Mutations in a nanobody designed against an HPF/RaiA family protein

An aspartate in a surface loop, flanked by a histidine and a leucine, marks this site on the HPF/RaiA family ribosome-associated protein from Sphingobacteriaceae. The surrounding surface, mostly loops, mixes further aspartates with hydrophobic side chains. All structures and binding effects described here are computed, and none has been tested by experiment.

Target sequence: MKIITLHSPIHIHELFNILQHKLNALFQERRQVDINFTISGHNDVIEISQHDLYDGVLFKLEIVGQELHITRNEHYVDDVNSLTVESILNDLFADVAGKRGTDLVQEG

Starting nanobody (VHH): DVQLVESGGGLVQPGGSLRLSCAASGFTLITYTMGWFRQAPGKEREFIGAIIKGSGTTYYAVSEKGRFTISRDNSKNTLYLQMNSLRPEDTAVYYCAALRKRRLLTDEEYYDYWGQGTLVTVSS

Modelled complex:
């Protein structure tokens, strides 16, 4: 699990919009294959999955107070596509942290 | 015996079209994710695209999107690759392959069975 402390509040819908507009395009640019990940949001949770390739949720994003919690599916830690998604999330959230947050913090 | 046999390769002019076939025996094609790869002279084998077992959803290398189409005929246990708008850089040996587990579609090392390949030459 990674935890990002934010300087100011951000709503989960803002993260959802960022991911919906950017995740798949960035992934396809980096991997050069037209794989699309499913981004679903309900309540205060965003889930990233790809059921053709993986069992279950690949990444879960949740805002808890002033913290963004990112949970990775540990079954796929060596998977190049999962690592690529993680790299994209880190890049996107560095941008958010530059506007609204501080350093990335890994809990565990 | 599990066997994959590619056919349909040959000489074609730039801008032309070609349909490759991959006849499967010893297993039911729909139970495997099927991929197409190619290897140009002096290059590593590269992923073209795949069709997912069961569902038949297709994924392609971005460079080939829109030009190449993967399909299958389950009654003939045969996989196809339709190639359009061919260019000299498409010259390669084309391989079909079978992948039982969902995962790394683009990584050749995870494919369980391979055909021997069929040569496609695009030249004027």
């Amino acid at each position: 699990m990674k935890i990002i402390t934010l300087h100011s509040p951000i709503h989960i819908h803002e993260l959802f919009n960022i991911l919906q507009h950017k995740l798949n395009a960035l992934f396809q640019e980096r991997r050069q294959v037209d794989i699309n990940f499913t981004i679903s949001g309900h309540n205060d949770v965003i889930e990233i999955s790809q059921h053709d390739l993986y069992d279950g949720v690949l990444f879960k994003l949740e805002i808890v107070g002033q913290e963004l919690h990112i949970t990775r599916n540990e079954h796929y830690v060596d998977d190049v596509n999962s690592l690529t998604v993680e790299s994209i999330l880190n890049d996107l959230f560095a941008d958010v942290a530059g506007k609204r947050g501080t350093d990335l913090v890994q809990e565990g | 015996d599990v066997q994959l046999v590619e056919s349909g390769g040959g000489l074609v002019q730039p801008g032309g079209s070609l349909r490759l076939s991959c006849a499967a025996s010893g297993f039911t094609l729909i139970t495997y994710t099927m991929g197409w790869f190619r290897q140009a002279p002096g290059k590593e084998r590269e992923f073209i695209g795949a069709i997912i077992k069961g569902s038949g959803t297709t994924y392609y290398a971005v460079s080939e999107k829109g030009r190449f189409t993967i399909s299958r005929d389950n009654s003939k246990n045969t996989l196809y690759l339709q190639m359009n708008s061919l260019r000299p850089e498409d010259t390669a040996v084309y391989y079909c392959a079978a992948l039982r587990k969902r995962r790394l579609l683009t990584d050749e090392e995870y494919y369980d069975y391979w055909g021997q390949g069929t040569l496609v030459t695009v030249s004027s």

Numbering is sequential along each chain and follows no antibody scheme. In the starting model that aspartate, target Asp52, meets binder Ile52 and Tyr59 from the CDR2 loop and Arg102 from CDR3. The next CDR3 residues reach target Asp79, Leu53, Arg31 and Val33. In the binder's framework, Tyr60 and Val62 pair their backbones with target Asp34 and Gln32. Each candidate is made from, and compared with, the parent, meaning the best design so far.

With Ile52His/Arg102His, computed binding goes down sharply. In the parent both binder residues rest against target Asp52, while Arg102 also touches target Leu53, hydrogen-bonds to the His51 backbone and forms a salt bridge with Asp55. Histidine, shorter and mostly neutral, probably cannot replace that arginine, but the candidate has no reliable placement in which to check.

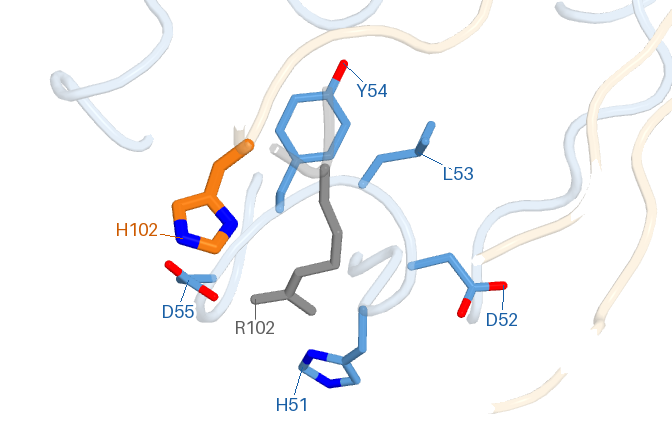
Binder mutation Arg102His is overlaid on the parent's pose, with the old side chain gray, the new one orange and target His51 to Asp55 blue. These views use one predicted model apiece and draw its polar contacts as dashes; the text counts only contacts that most of the models share.

Arg102Tyr/Arg103Trp/Asp107Leu underperforms badly in silico. It removes the CDR3 salt bridges from Arg102 to target Asp55 and from Arg103 to target Asp79, whereas binder Asp107 had only marginal contacts. The new complex is uncertain, although losing positive charge opposite an acidic surface is a plausible cost.

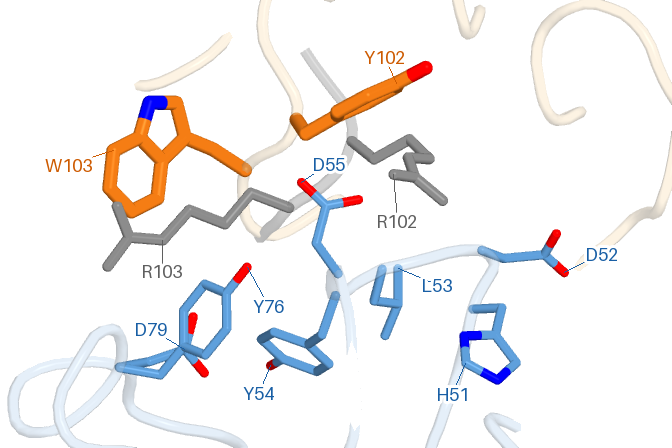
Arg102Tyr/Arg103Trp is overlaid on the parent's pose near target Asp55, Tyr76 and Asp79.

Arg103His/Thr106Lys is predicted to impair binding severely. Binder Arg103 pairs with target Asp79 in the parent, and Thr106 hydrogen-bonds to target Arg31 beside Val33. Lysine could repel Arg31 while histidine forfeits the salt bridge, though no dependable structure confirms either.

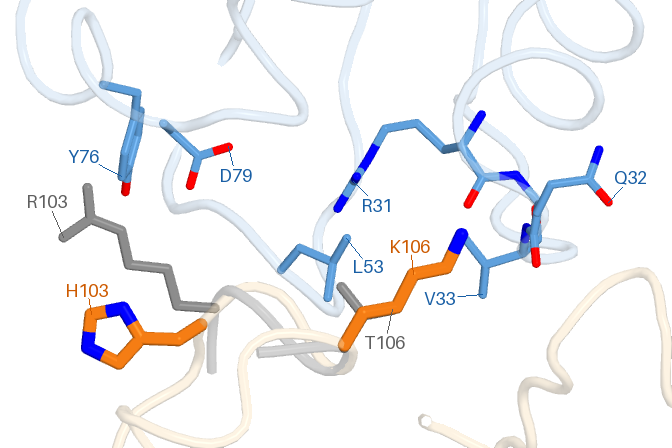
Arg103His/Thr106Lys is superimposed on the parent's pose beside target Arg31, Val33 and Asp79.

The modelled interaction gets much weaker with Tyr59Arg/Leu105Asn/Thr106Ile. The parent's Tyr59 lies against target Ile35 and hydrogen-bonds to Gln50 and Asp52, while its Leu105 covers target Leu53. Polar replacements probably spoil this packing, and isoleucine lacks the hydroxyl of binder Thr106. The new contacts are unresolved.

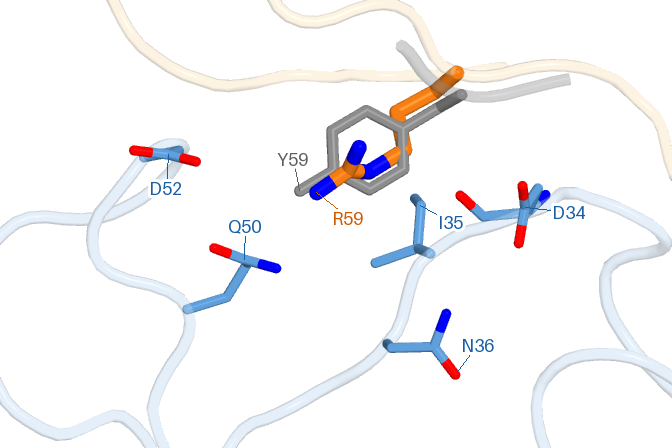
Tyr59Arg is shown with target Ile35, Gln50 and Asp52.

Arg103Trp/Leu104Val is inferior to the parent by the score. The tryptophan lies against target Tyr54, Tyr76 and Asp79, with backbone hydrogen bonds to Tyr54 and Asn81, and the valine meets target Val80 where leucine met Asp79. These gains apparently do not repay the lost Asp79 salt bridge and the lost packing of binder Arg102 against target Asp52.

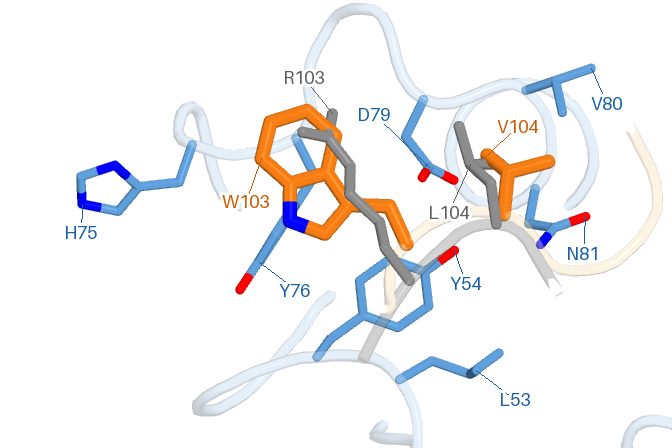
Arg103Trp/Leu104Val appears among target Tyr54, Tyr76, Asp79 and Val80.

For Ile52Asn/Tyr59Asn/Arg102Phe, computed binding falls steeply. All three original side chains surround target Asp52, and without them the model cannot place the nanobody with confidence. Lost CDR2 packing and lost CDR3 charge may both contribute.

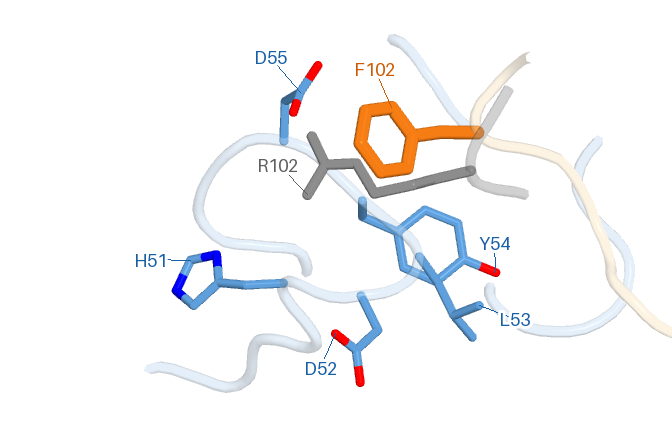
Arg102Phe is laid onto the parent's pose beside target His51 to Asp55.

Ile52Arg/Thr106Gln greatly underperforms the parent in silico. Compact, branched binder residues lying against target Asp52 and Val33 give way to longer polar ones. Arginine might seem to suit an aspartate, but there may be too little room for it, a question the uncertain model leaves open.

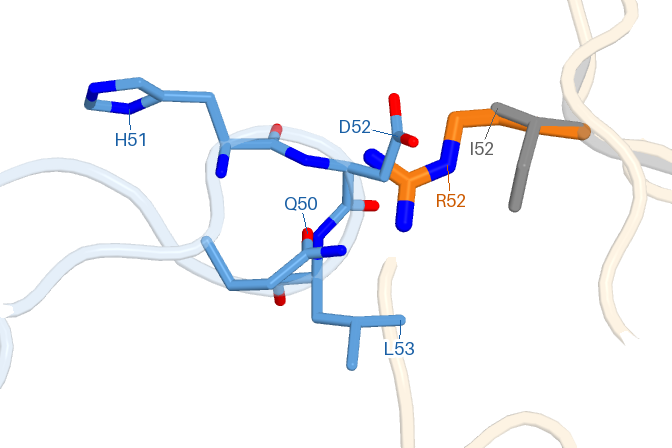
Ile52Arg is overlaid on the parent's pose near target Gln50 to Leu53.

Ser55Arg/Arg102Lys leaves computed binding about level, and the parent is kept. In CDR2, Arg55 forms a salt bridge with target Asp52, which the serine only grazed. Binder Lys102 preserves the packing and the salt bridge to target Asp55 but loses the His51 hydrogen bond. Positive charge may therefore be the main need at position 102, although the added bridge could mask a cost.

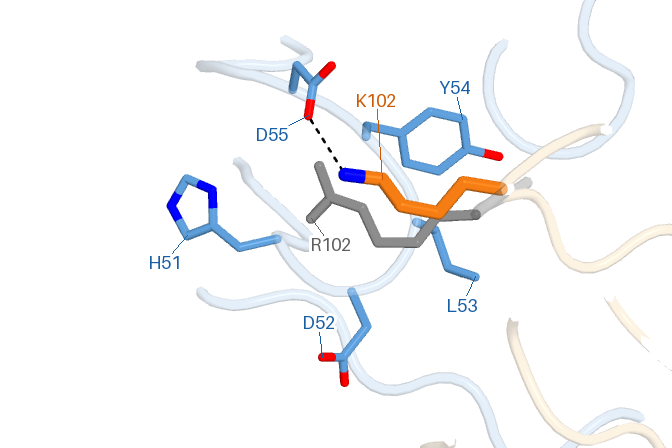
Arg102Lys is shown with target His51, Asp52, Leu53 and Asp55.

Tyr59Lys/Arg102Thr makes the modelled interaction far weaker. The binder loses the ring against target Ile35 and the charged group reaching Asp55, and no trustworthy arrangement emerges. Net charge is unchanged, which suggests that shape and the location of charge matter more than its total.

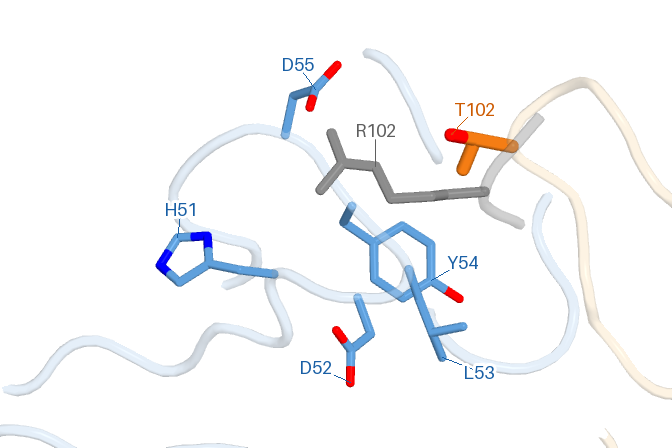
Arg102Thr is superimposed on the parent's pose at target His51 to Asp55.

By the score, Ile52Val/Tyr59Ser/Leu105Asp is markedly inferior. Serine keeps a hydroxyl but probably cannot carry it to target Gln50 and Asp52 as tyrosine does. Aspartate replaces a hydrophobic partner of target Leu53 with negative charge near an acidic loop. Both explanations rest on the parent, since the candidate's geometry is unreliable.

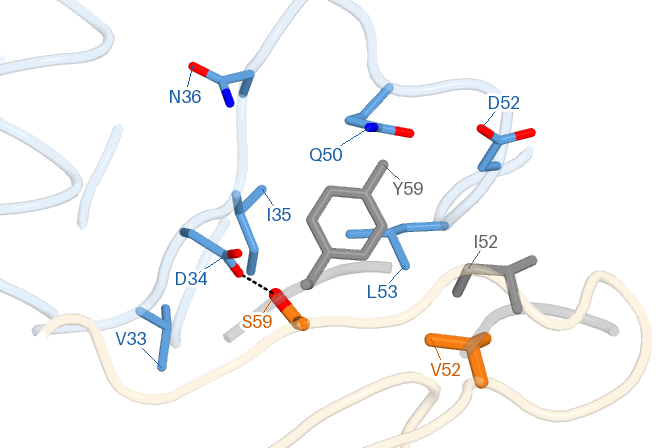
Ile52Val/Tyr59Ser appears with target Ile35, Gln50, Asp52 and Leu53.

Leu104Ile/Leu105Lys is predicted to impair binding strongly. The two CDR3 leucines contact target Asp79 and Leu53, respectively, and their replacements cannot be located with confidence. Putting a charge against Leu53 seems the likelier fault, but the branching of isoleucine could also disturb the loop.

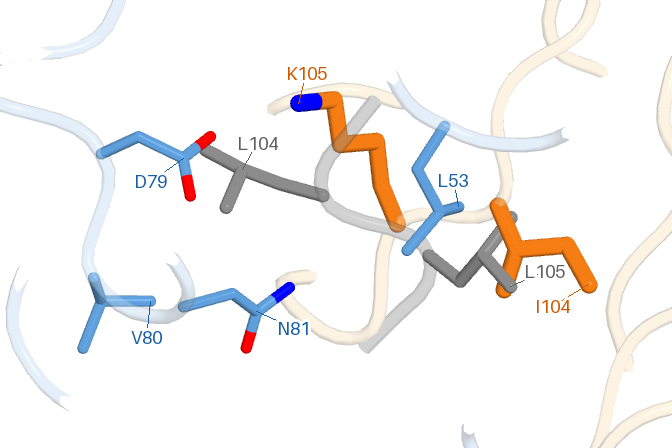
Leu104Ile/Leu105Lys is overlaid on the parent's pose near target Leu53, Asp79 and Val80.

Computed binding drops heavily with Ile52Arg/Tyr59Asn. Both CDR2 residues that sit against target Asp52 change, leaving the docking ill-defined. Asparagine can form hydrogen bonds but probably lacks the reach to span target Ile35, Gln50 and Asp52.

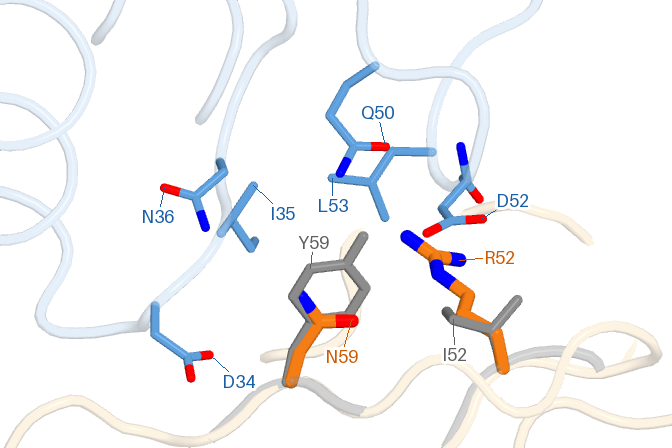
Ile52Arg/Tyr59Asn is laid onto the parent's pose beside target Ile35, Gln50 and Asp52.

Ile52Tyr/Thr57Phe/Arg102Asn underperforms by a wide margin in silico. Two aromatic rings may crowd target Asp52, which binder Ile52 contacts and Thr57 only brushes, while asparagine cannot form the salt bridge to target Asp55. The model is too uncertain to separate these effects.

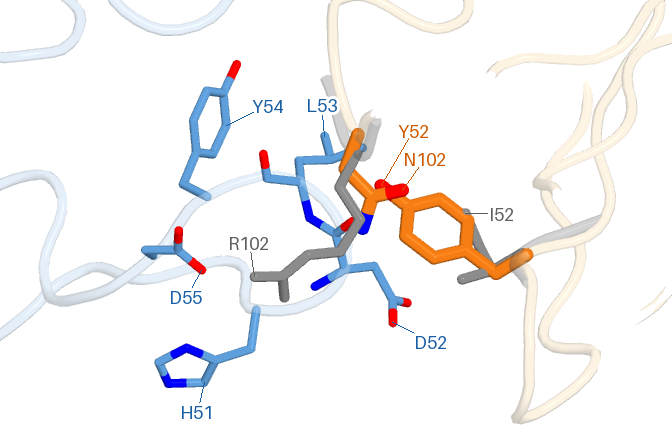
Ile52Tyr/Arg102Asn is superimposed on the parent's pose at target His51 to Asp55.

With Ile30Ser/Tyr59Trp, computed binding goes up, and this candidate becomes the parent. Tryptophan gives up the tyrosine's hydrogen bonds but spreads across target Asp34, Ile35, Gln50, Asp52 and Leu53, so broader packing may explain the gain. Binder position 30, in CDR1, has no persistent target contact before or after, though an indirect contribution cannot be excluded.

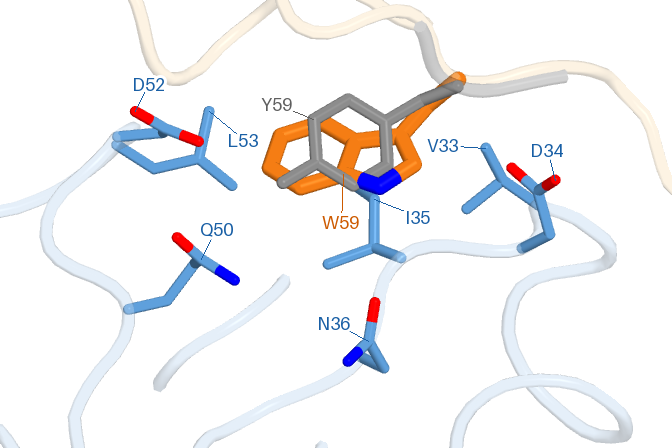
Tyr59Trp is shown with target Asp34, Ile35, Gln50, Asp52 and Leu53.

Thr57Ser/Trp59Tyr/Thr106Leu outperforms that parent in silico and replaces it. Binder Ser57 keeps the hydrogen bond that Thr57 now makes to target Asp52, and the restored Tyr59 regains its bonds to Gln50 and Asp52. Leucine at 106 trades a hydrogen bond with target Arg31 for packing against it, still touching Val33, while binder Asp107 gains a salt bridge to Arg31. The arginine's aliphatic stem and the valine plausibly suit leucine, but no mutation is isolated, so tyrosine and tryptophan cannot be ranked.

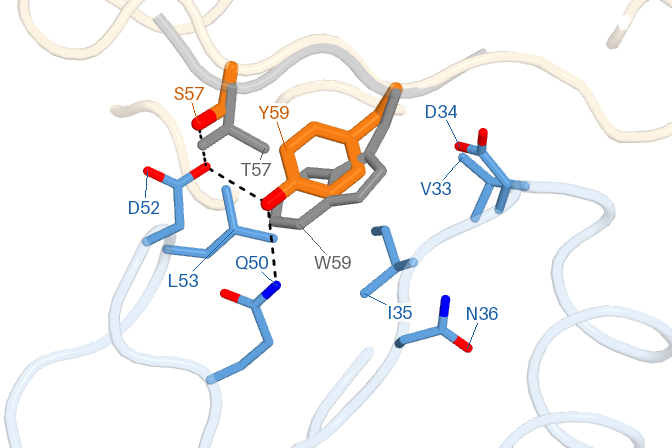
Thr57Ser/Trp59Tyr appears beside target Ile35, Gln50 and Asp52.

The modelled interaction gets stronger with Leu104Gly/Asp107Glu, and both mutations are carried forward. Binder Leu104 only skims target Asp79 in this parent, whereas glycine makes a backbone hydrogen bond to it. The longer Glu107 keeps the salt bridge to target Arg31 and also rests against Val80. Nearby, binder Arg102 and Arg103 gain hydrogen bonds to the backbones of target His51 and Leu53, and packing around Asp52 and Leu53 is partly lost and partly regained. Glycine's flexibility may let CDR3 settle closer, though the glutamate could matter as much.

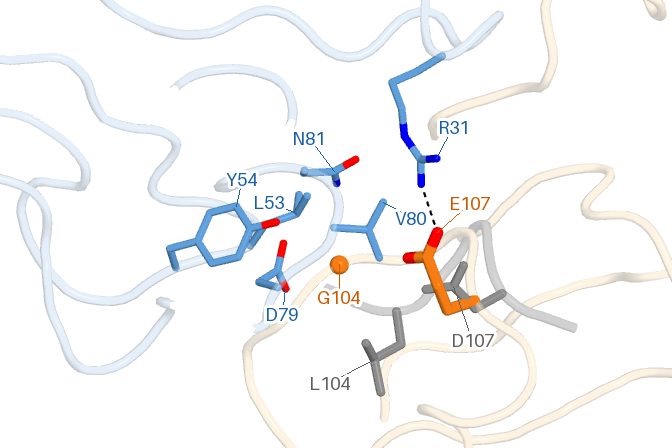
Leu104Gly/Asp107Glu is shown with target Arg31, Leu53, Asp79 and Val80.

Ile52Asn/Gly104Pro is predicted to impair binding and is not retained. The asparagine adds hydrogen bonds to target Asp52, and the proline contacts target Val80 and Asn81 instead of Asp79. Binder Arg103 gains a salt bridge to target Asp79 and packing against Tyr54 and Tyr76, but CDR3 loses its bonds to the target's His51 and Leu53 backbones. Proline's rigidity may reshape the loop at a cost that the new contacts do not cover.

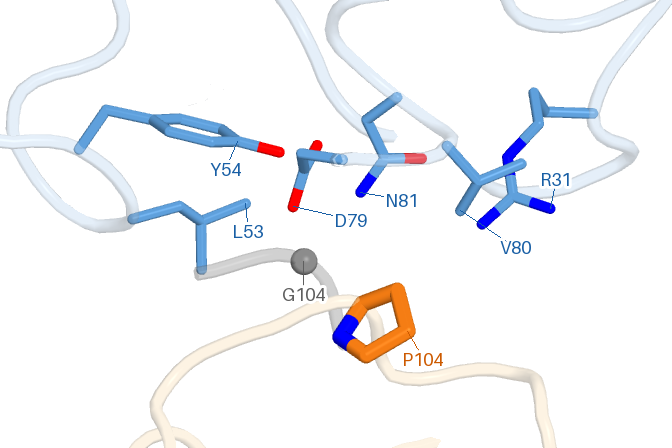
Gly104Pro appears near target Asp79, Val80 and Asn81.

Arg102Thr/Leu106Val is inferior by the score, so the parent stands. Threonine scarcely reaches the target, giving up arginine's His51 hydrogen bond, its packing along Leu53 to Asp55 and its salt bridge. Valine still touches target Val33 but no longer Arg31, and the CDR3 backbone bonds to target Leu53 and Asp79 disappear. New contacts with target Asn81 and Ile35 seem insufficient to offset the shorter side chains.

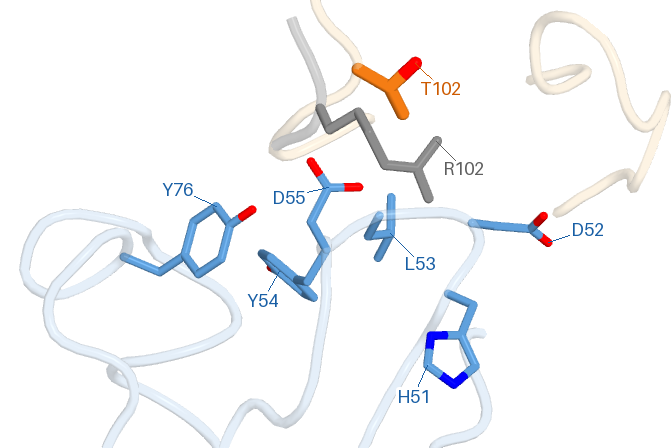
Arg102Thr is shown with target His51 to Asp55 and Tyr76.

Arg102Met/Leu105Trp/Glu107Met sends computed binding far down, leaving the parent unchanged. Tryptophan extends the leucine's contact with target Leu53 to Val33 and Ile35, but neither methionine makes more than a glancing contact. The salt bridges to target Asp55 and Arg31 vanish, as does CDR2 packing against Asp52. These losses probably outweigh a new bridge from binder Arg103 to target Asp78.

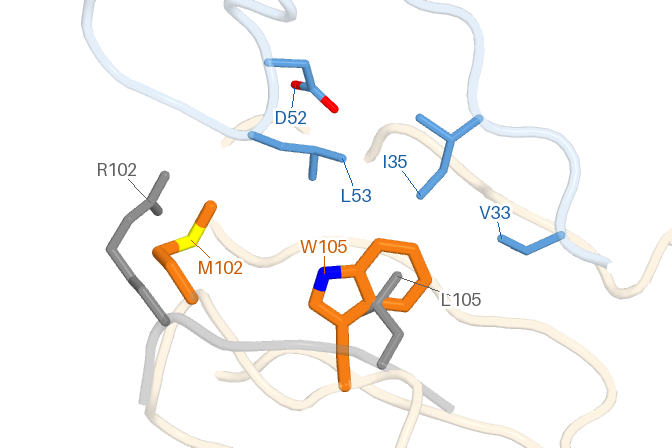
Arg102Met/Leu105Trp is shown near target Val33, Ile35, Asp52 and Leu53, with the parent laid onto the candidate's pose.

The best design overall is the Leu104Gly/Asp107Glu candidate. It differs from the start by Ile30Ser/Thr57Ser/Leu104Gly/Thr106Leu/Asp107Glu, far outperforms it in silico and has a confidently predicted interface.

Final sequence: DVQLVESGGGLVQPGGSLRLSCAASGFTLSTYTMGWFRQAPGKEREFIGAIIKGSGSTYYAVSEKGRFTISRDNSKNTLYLQMNSLRPEDTAVYYCAALRKRRGLLEEEYYDYWGQGTLVTVSS

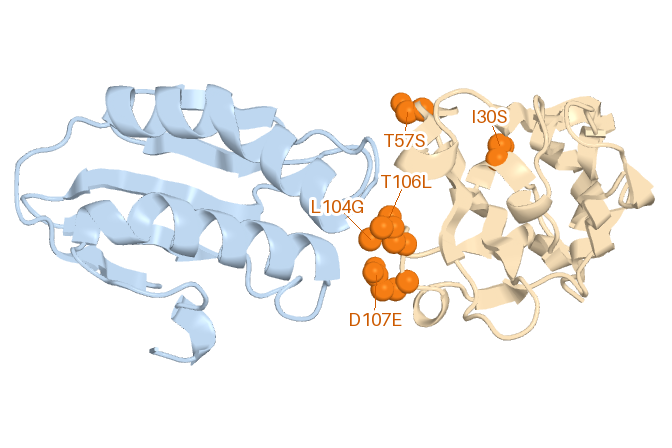
The whole final complex shows the target in pale blue and the binder in pale orange, with side chains that differ from the start as orange spheres.

The predictions favor a binder that surrounds target Asp52 with a compact Ile52, small hydrogen-bonding residues such as Ser55 and Ser57, and a tyrosine or tryptophan at 59 that also covers target Ile35. Framework Tyr60 and Val62 supply backbone pairing, though neither is varied. In CDR3 they favor a long, positive side chain at 102 for target Asp55, and Arg103 followed by a flexible Gly104 for backbone bonds to target Leu53 and Asp79. Binder leucines at 105 and 106 suit target Leu53 and the Arg31/Val33 patch, with Glu107 answering the charge of Arg31.

The predictions disfavor neutral residues at binder positions 102 and 103, nonaromatic residues at 59, bulky residues at 52 and polar or charged residues at 105. Each of these is seen only alongside other mutations, so they are recurring patterns with shared causes. Added contacts are not expected to help when they displace the binder's hold on the target loop from His51 to Asp55.